# Reshaping a nanobody against a DUF5605 domain

The target was a DUF5605 domain-containing protein from Actinomycetes.

Target sequence: MPDGRIDPLPSDWDAPWGGSGGVQLVYFGFNRPRFRTIVRDPADEWIVDVVDTWGMTVTRVPGVFSGSFRVELPARQFMAIRLTKVLS

Starting nanobody, numbered sequentially like the target: QVQLQESGGGLVQAGGSLRLSCAASGTLSSFHTVGWYRQAPGKERELVAGIPIGGEIGYADSVKSRFTISRDNAKNTVYLQMNSLKPEDTAVYYCAALRLLGPLGIYWGQGTQVTVSS

Predicted complex (target, then binder):
């Protein structure tokens, strides 16, 4: 077939990756993750927010995180994790 | 601060149509998700329709094929076209927007009443 058409991906319109300053973001789109393991430089400390972009809620994960850590997710579509670096 | 203001609500007969508008005081294109929500008396607020910036549009099953969400970034406005209205669509309709990068924020409008008479 000559036209080689490629359908648009849902991620063609993703939130910016990496952010700026001390804020990082991952957006899961249509996936339904039960968790995400995050690995960062152990010298850095992070505050973690779980965002339901469809339901319009923000849930702070209690604590401050470093190194390798697991963030639990509610297995729903359109979830995001936002990391905010703790300034020392 | 970001402010959202709904308009276009009112009384309409069953089978009729209304177009809701949501005007934003800030740049709408800076929001990851915008959407319409509704709350009927005695019920929980529920999602009606949502649109991320450039993303796939989603609708509640109860309004699918009857309602259409759209956004006009040049006018800083989100619309909800409501066709084939039913008495069960009676509710206060709220516009909401979410910003994920920069200051994290969820912003709600004041609401506009939609009443569908039989």
């Amino acid at each position: 077939m000559p036209d080689g058409r490629i359908d648009p991906l849902p991620s063609d319109w993703d939130a910016p990756w990496g952010g700026s300053g001390g804020v990082q973001l991952v957006y899961f789109g249509f996936n339904r993750p039960r968790f995400r393991t995050i690995v960062r430089d152990p010298a850095d400390e992070w505050i973690v927010d779980v965002v339901d972009t469809w339901g319009m809620t923000v849930t702070r994960v209690p604590g401050v995180f470093s190194g390798s850590f697991r963030v639990e997710l509610p297995a729903r579509q359109f979830m995001a994790i936002r990391l905010t670096k703790v300034l020392s | 601060q970001v402010q959202l203001q709904e308009s276009g609500g009112g009384l309409v007969q069953a089978g009729g149509s209304l177009r809701l508008s949501c005007a934003a005081s800030g740049t709408l294109s800076s929001f990851h998700t915008v959407g319409w929500y509704r709350q009927a008396p005695g019920k929980e607020r529920e999602l009606v329709a949502g649109i991320p910036i450039g993303g796939e549009i989603g609708y509640a099953d109860s309004v699918k094929s009857r309602f259409t969400i759209s956004r006009d970034n040049a006018k800083n406005t989100v619309y909800l076209q409501m066709n084939s209205l039913k008495p069960e669509d009676t509710a206060v309709y709220y516009c909401a927007a979410l910003r994920l990068l920069g200051p994290l924020g969820i912003y709600w409008g004041q609401g506009t009443q939609v009443t569908v008479s039989s």

All structures and binding effects described here were computed, and none was measured.

## Around the target's Met56 and Arg82

In the first step, A96Y made for a worse predicted binder. Ala96, in the nanobody's CDR3, had rested against the target's Met56, and with tyrosine the complex could not be placed reliably. The ring probably needed more room than this spot offered.

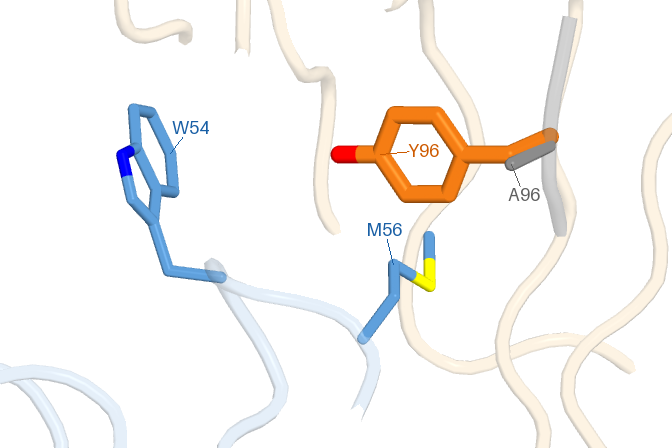
A96Y laid onto the earlier pose near target Trp54 and Met56, with the old side chain gray, the new one orange and target residues blue. These views use one predicted model apiece and draw its polar contacts as dashes; some don't hold up in repeat predictions, and the text doesn't count them.

I'd call the next pair, H32Y and L104Y, a predicted loser. In CDR1, His32 had lain against the target's Tyr27 and Thr53, while CDR3's Leu104 met target Val58 and Arg82. No dependable pose emerged, and either larger side chain could have been responsible.

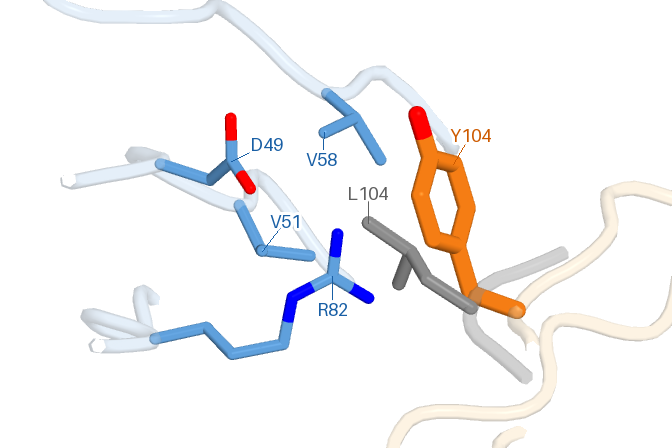
L104Y beside target Asp49, Val51, Val58 and Arg82.

With G54F and A96I, predicted binding dropped. CDR2's Gly54 had made no lasting contact, whereas Ala96 had touched the target's Met56. The binding mode became uncertain, perhaps because branched isoleucine crowded that methionine, though this step alone could not separate the mutations.

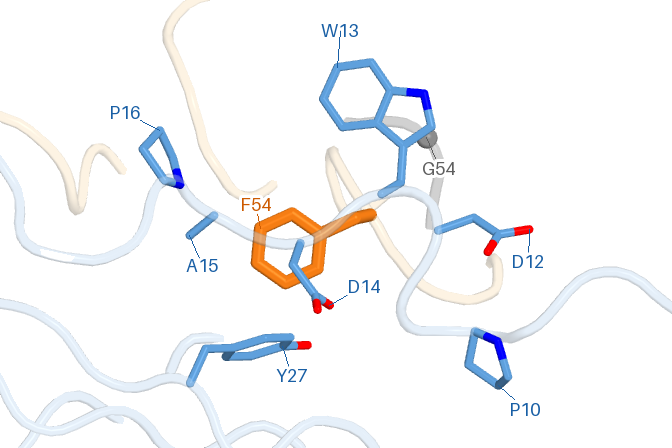
G54F laid onto the earlier pose near target Trp13, Pro16 and Tyr27.

The complex bearing G55D was likely no different in strength from the incumbent's. Neither glycine nor aspartate at this CDR2 position engaged the target steadily, so the charge had no evident partner. The binder's Ile53 reached target Tyr27, while its His32 left target Tyr27 and Thr53 and its Leu98 left target Val51. The starting design stayed.

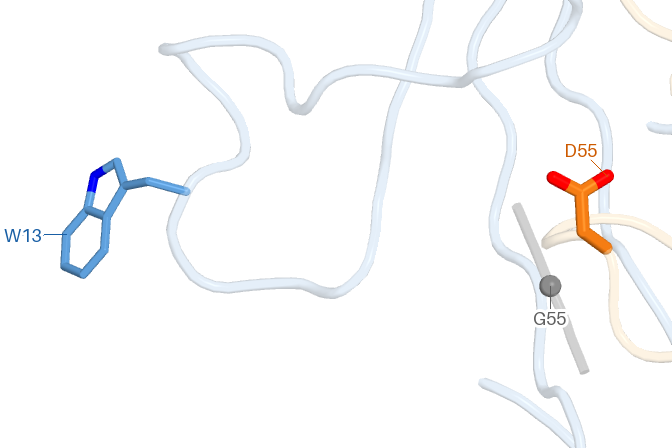
G55D near target Trp13.

With A97M, predicted recognition continued unaltered. Methionine at this CDR3 position only grazed the target's Met56, as alanine had, so its length apparently added little. The previous step's contact shifts recurred, and the binder's Pro52 met target Phe78. The mutation was not kept.

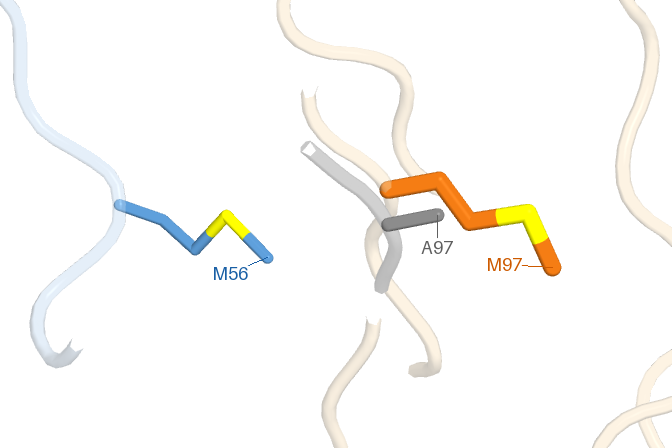
A97M beside target Met56.

T33S with L104Y made for a worse binder in the prediction. CDR1's Thr33 had leaned on the target's Met56, and serine removed its methyl group, while tyrosine again replaced the leucine against target Val58 and Arg82. The pose became unreliable. Tyr104 was common to two such results, but had not been tested alone.

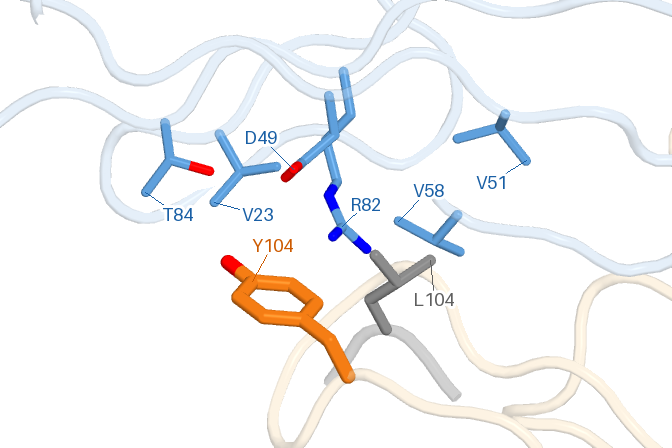
L104Y among target Val23, Val51, Val58 and Arg82.

I'd also count T33N with L104K a predicted loser, again without a trustworthy pose. Asparagine brought a polar amide to the target's Met56, and lysine put a positive charge where leucine had met target Arg82. Either mismatch could have mattered.

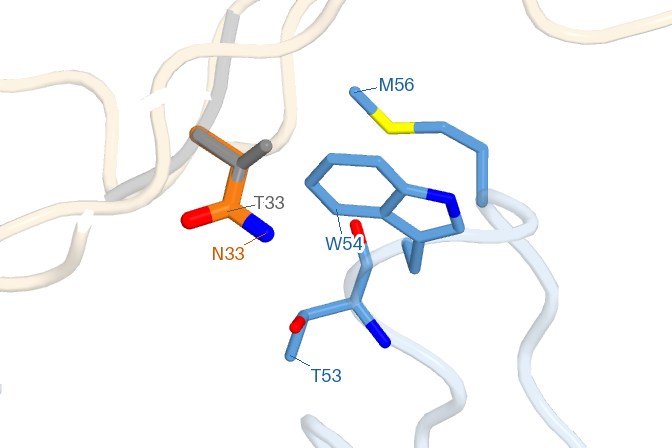
T33N laid onto the earlier pose near target Thr53, Trp54 and Met56.

Given G54F alone, predicted binding stayed level. Phenylalanine merely brushed the target's Tyr27, where glycine had made no steady contact, and it was not retained. Its neutrality pointed to A96I as the likely problem in the earlier pair.

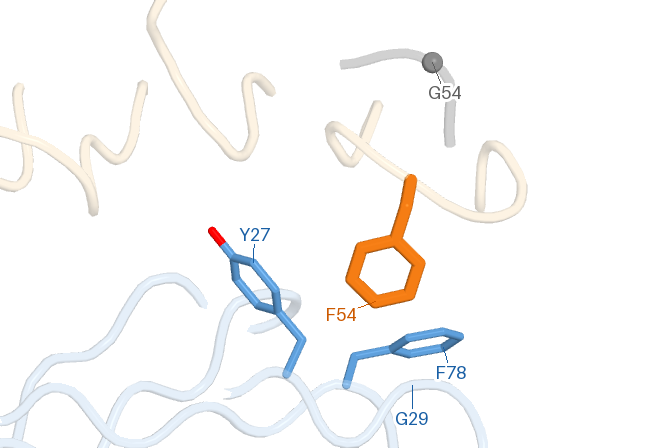
G54F near target Tyr27, Gly29 and Phe78, with the old binder laid onto the new pose.

## CDR3 along the target's Leu25 and Arg82

The complex with L101G was predicted to be tighter than the incumbent's. Leu101 had held no steady contact, and glycine only skimmed the target's Ile6, Leu25 and Arg82. However, the binder's Leu100 now reached target Ala80, and its framework Trp108 reached target Met56. Removing an idle side chain and freeing the backbone may have let CDR3 settle closer. This became the incumbent.

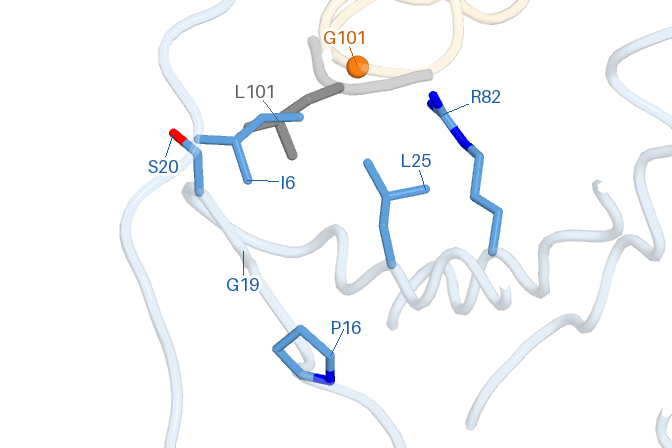
L101G near target Ile6, Leu25 and Arg82.

When G102R was added, predicted recognition deteriorated. The binder's Gly102 had hydrogen-bonded through its backbone to the target's Arg82, and the arginine variant could not be positioned with confidence. In this background the loop may have been unable to accommodate it, though the contacts did not show why.

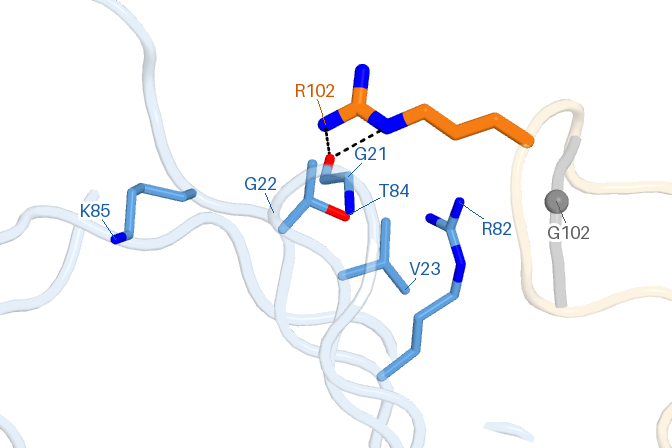
G102R near target Gly21, Val23 and Arg82.

## The target's Tyr27, Thr53, Trp54 and Phe78

Together, P52F, L98M and L100I made for a better predicted binder. In CDR2, Pro52 had touched the target's Trp54, and phenylalanine extended that contact to target Thr53 and Phe78, plausibly suiting this aromatic patch. In CDR3, Met98 kept target Val51 and Met56 but lost Thr53. Ile100 kept target Leu25, Val51 and a backbone hydrogen bond to Arg82, but lost Ala80.

The binder's Ile53 gained target Tyr27 and Thr53 as its His32 left them. Its Glu56 formed a hydrogen bond to target Tyr27, and its Leu104 left target Asp49. All three mutations were carried forward, with their individual contributions unresolved.

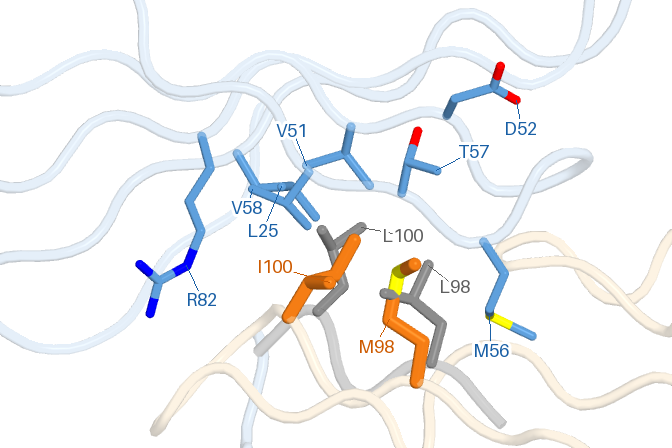
L100I and L98M beside target Leu25, Val51, Met56 and Arg82.

I'd call G58N a loser for predicted binding. CDR2's Gly58 had hardly touched the target's Trp54, whereas asparagine packed against both Trp54 and Phe78, and the binder's Met98 regained target Thr53. But the binder's Phe52 lost target Phe78, its Ile53 lost target Thr53, and its Glu56 lost the hydrogen bond to target Tyr27. The new side chain seemed to displace more useful contacts than it made.

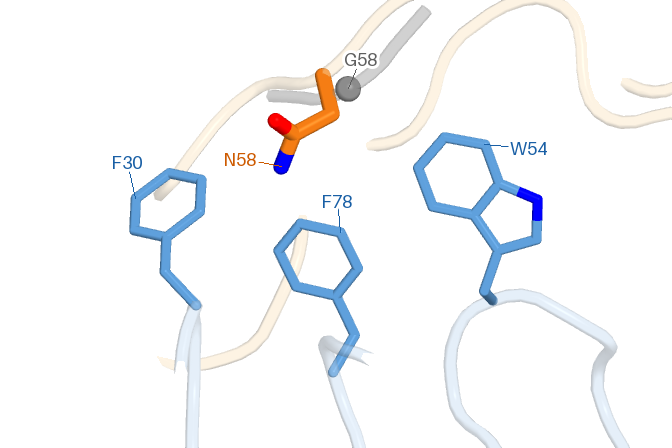
G58N beside target Phe30, Trp54 and Phe78.

With H32N and T33V, predicted binding rose. His32 had by then been hydrogen-bonding to the backbone of the target's Gly4, while asparagine found no steady partner. Valine kept threonine's contacts with target Thr53 and Met56, and the binder's Met98 recovered target Thr53. Exchanging a hydroxyl for a methyl may have suited the methionine, but neither mutation was isolated. Both joined the incumbent.

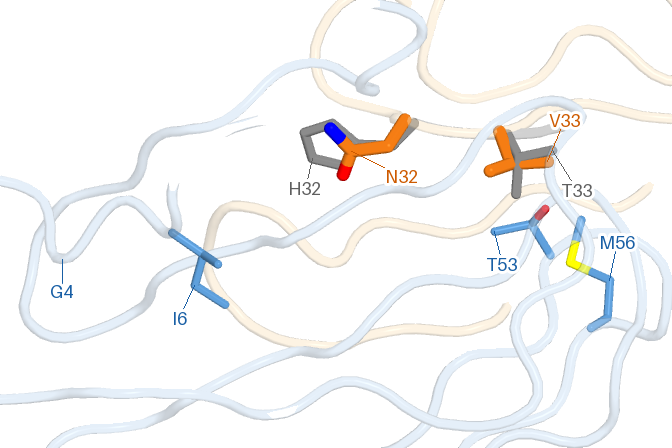
T33V and H32N near target Gly4, Ile6, Thr53 and Met56.

The complex carrying E56L and G101A was likely no tighter or looser than the incumbent's. Glu56 had hydrogen-bonded to the target's Tyr27 and packed against Tyr27, Phe30 and Phe78; leucine met only target Gly29 and Phe30. Ala101 reached target Ile6, where glycine had just skimmed Leu25. The binder's Ile53 lost target Thr53, and its Ile106 lost target Thr57. Gains and losses may have cancelled, and the incumbent stayed.

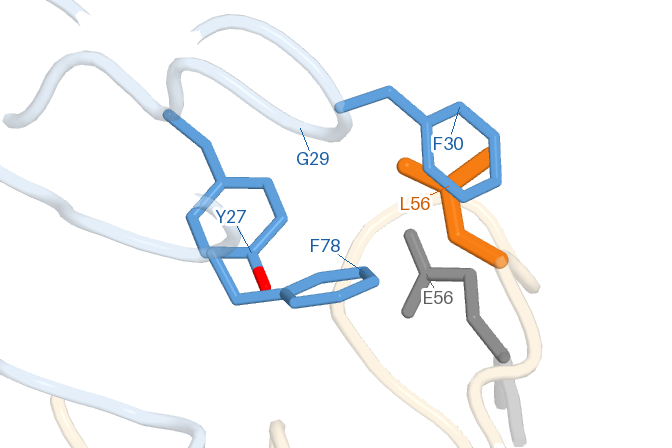
E56L beside target Tyr27, Gly29, Phe30 and Phe78.

## CDR3 across the target's strands

With Y59H, A96E and I100L, predicted recognition deteriorated sharply, leaving no credible pose. CDR2's Tyr59 had only grazed the target's Trp54, and leucine had previously served at binder position 100 against target Leu25 and Val51. I suspected Glu96 most, since it brought bulk and charge against the target's nonpolar Met56, but the combination left that unproven.

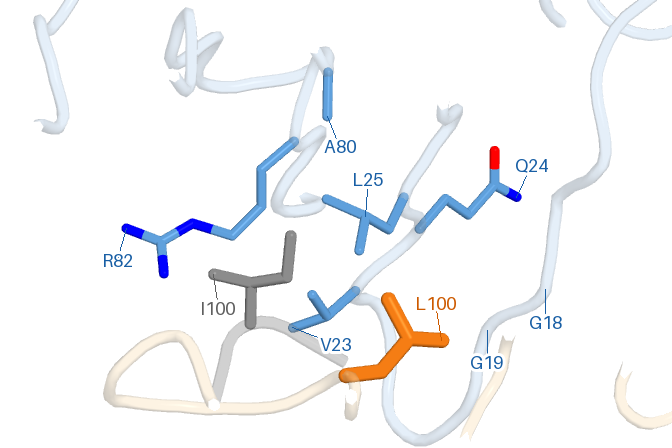
I100L near target Val23, Leu25, Ala80 and Arg82.

I100L with G102R made for a better predicted binder, and both were kept. Leucine preserved isoleucine's contacts with the target's Leu25 and Val51 and its backbone hydrogen bond to Arg82. Arg102 gave up glycine's bond to target Arg82, instead hydrogen-bonding to the backbone of target Gly21 and lying against Val23. The binder's Gly101 now bonded to target Arg82, and its Asn32 to the backbone of target Ile6, although its framework Arg71 came near the like-charged target Arg5.

The earlier, unfavorable G102R variant had also carried Leu100, so leucine alone could not explain the reversal. The intervening mutations at binder positions 32, 33, 52 and 98 had probably provided a setting that accepted arginine.

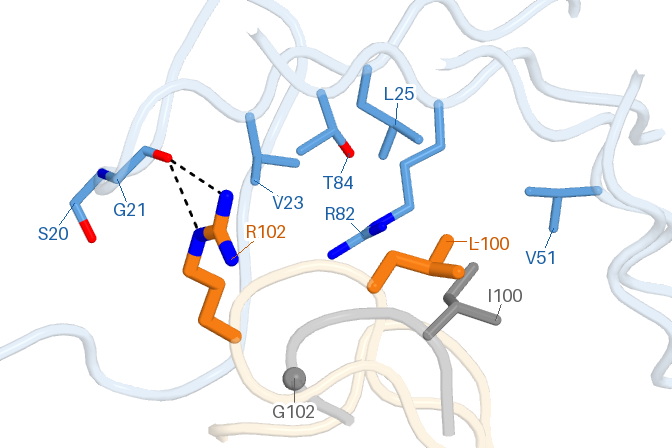
I100L and G102R near target Gly21, Val23, Leu25, Val51 and Arg82.

## What the target wants

That last design was the best overall, with a confidently modelled interface and far better predicted binding than the start. It carried H32N, T33V, P52F, L98M, L101G and G102R, with position 100 back to leucine.

Final sequence: QVQLQESGGGLVQAGGSLRLSCAASGTLSSFNVVGWYRQAPGKERELVAGIFIGGEIGYADSVKSRFTISRDNAKNTVYLQMNSLKPEDTAVYYCAAMRLGRPLGIYWGQGTQVTVSS

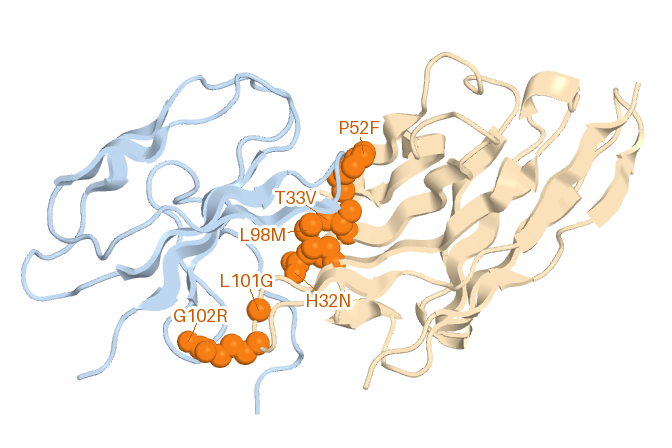
The final complex, with the target pale blue, the binder pale orange and side chains that differ from the start as orange spheres.

The predictions favored a largely nonpolar enclosure for the target's Met56, built from the binder's Val33, Tyr37, Ala96, Met98, Ile106 and Trp108. They favored aromatic Phe52 against target Trp54 and Phe78, and aliphatic binder residues at 53, 100 and 104 along the strands bearing target Tyr27, Leu25, Val51 and Val58.

The favored polar contacts often involved backbone atoms. The binder's Tyr37 bonded to the backbone of target Trp54, its CDR1 to that of target Arg5 and Ile6, and its CDR3 backbone to target Arg82. Small residues suited binder position 101, while Arg102 was favorable only in the later background.

The predictions argued against enlarging the binder's Ala96 or crowding its Phe52 with asparagine at 58. Less certainly, since these came only in pairs, they disfavored serine or asparagine at binder position 33 and tyrosine or lysine at 104. The larger side chains tried at binder positions 54, 55 and 97 brought no predicted benefit.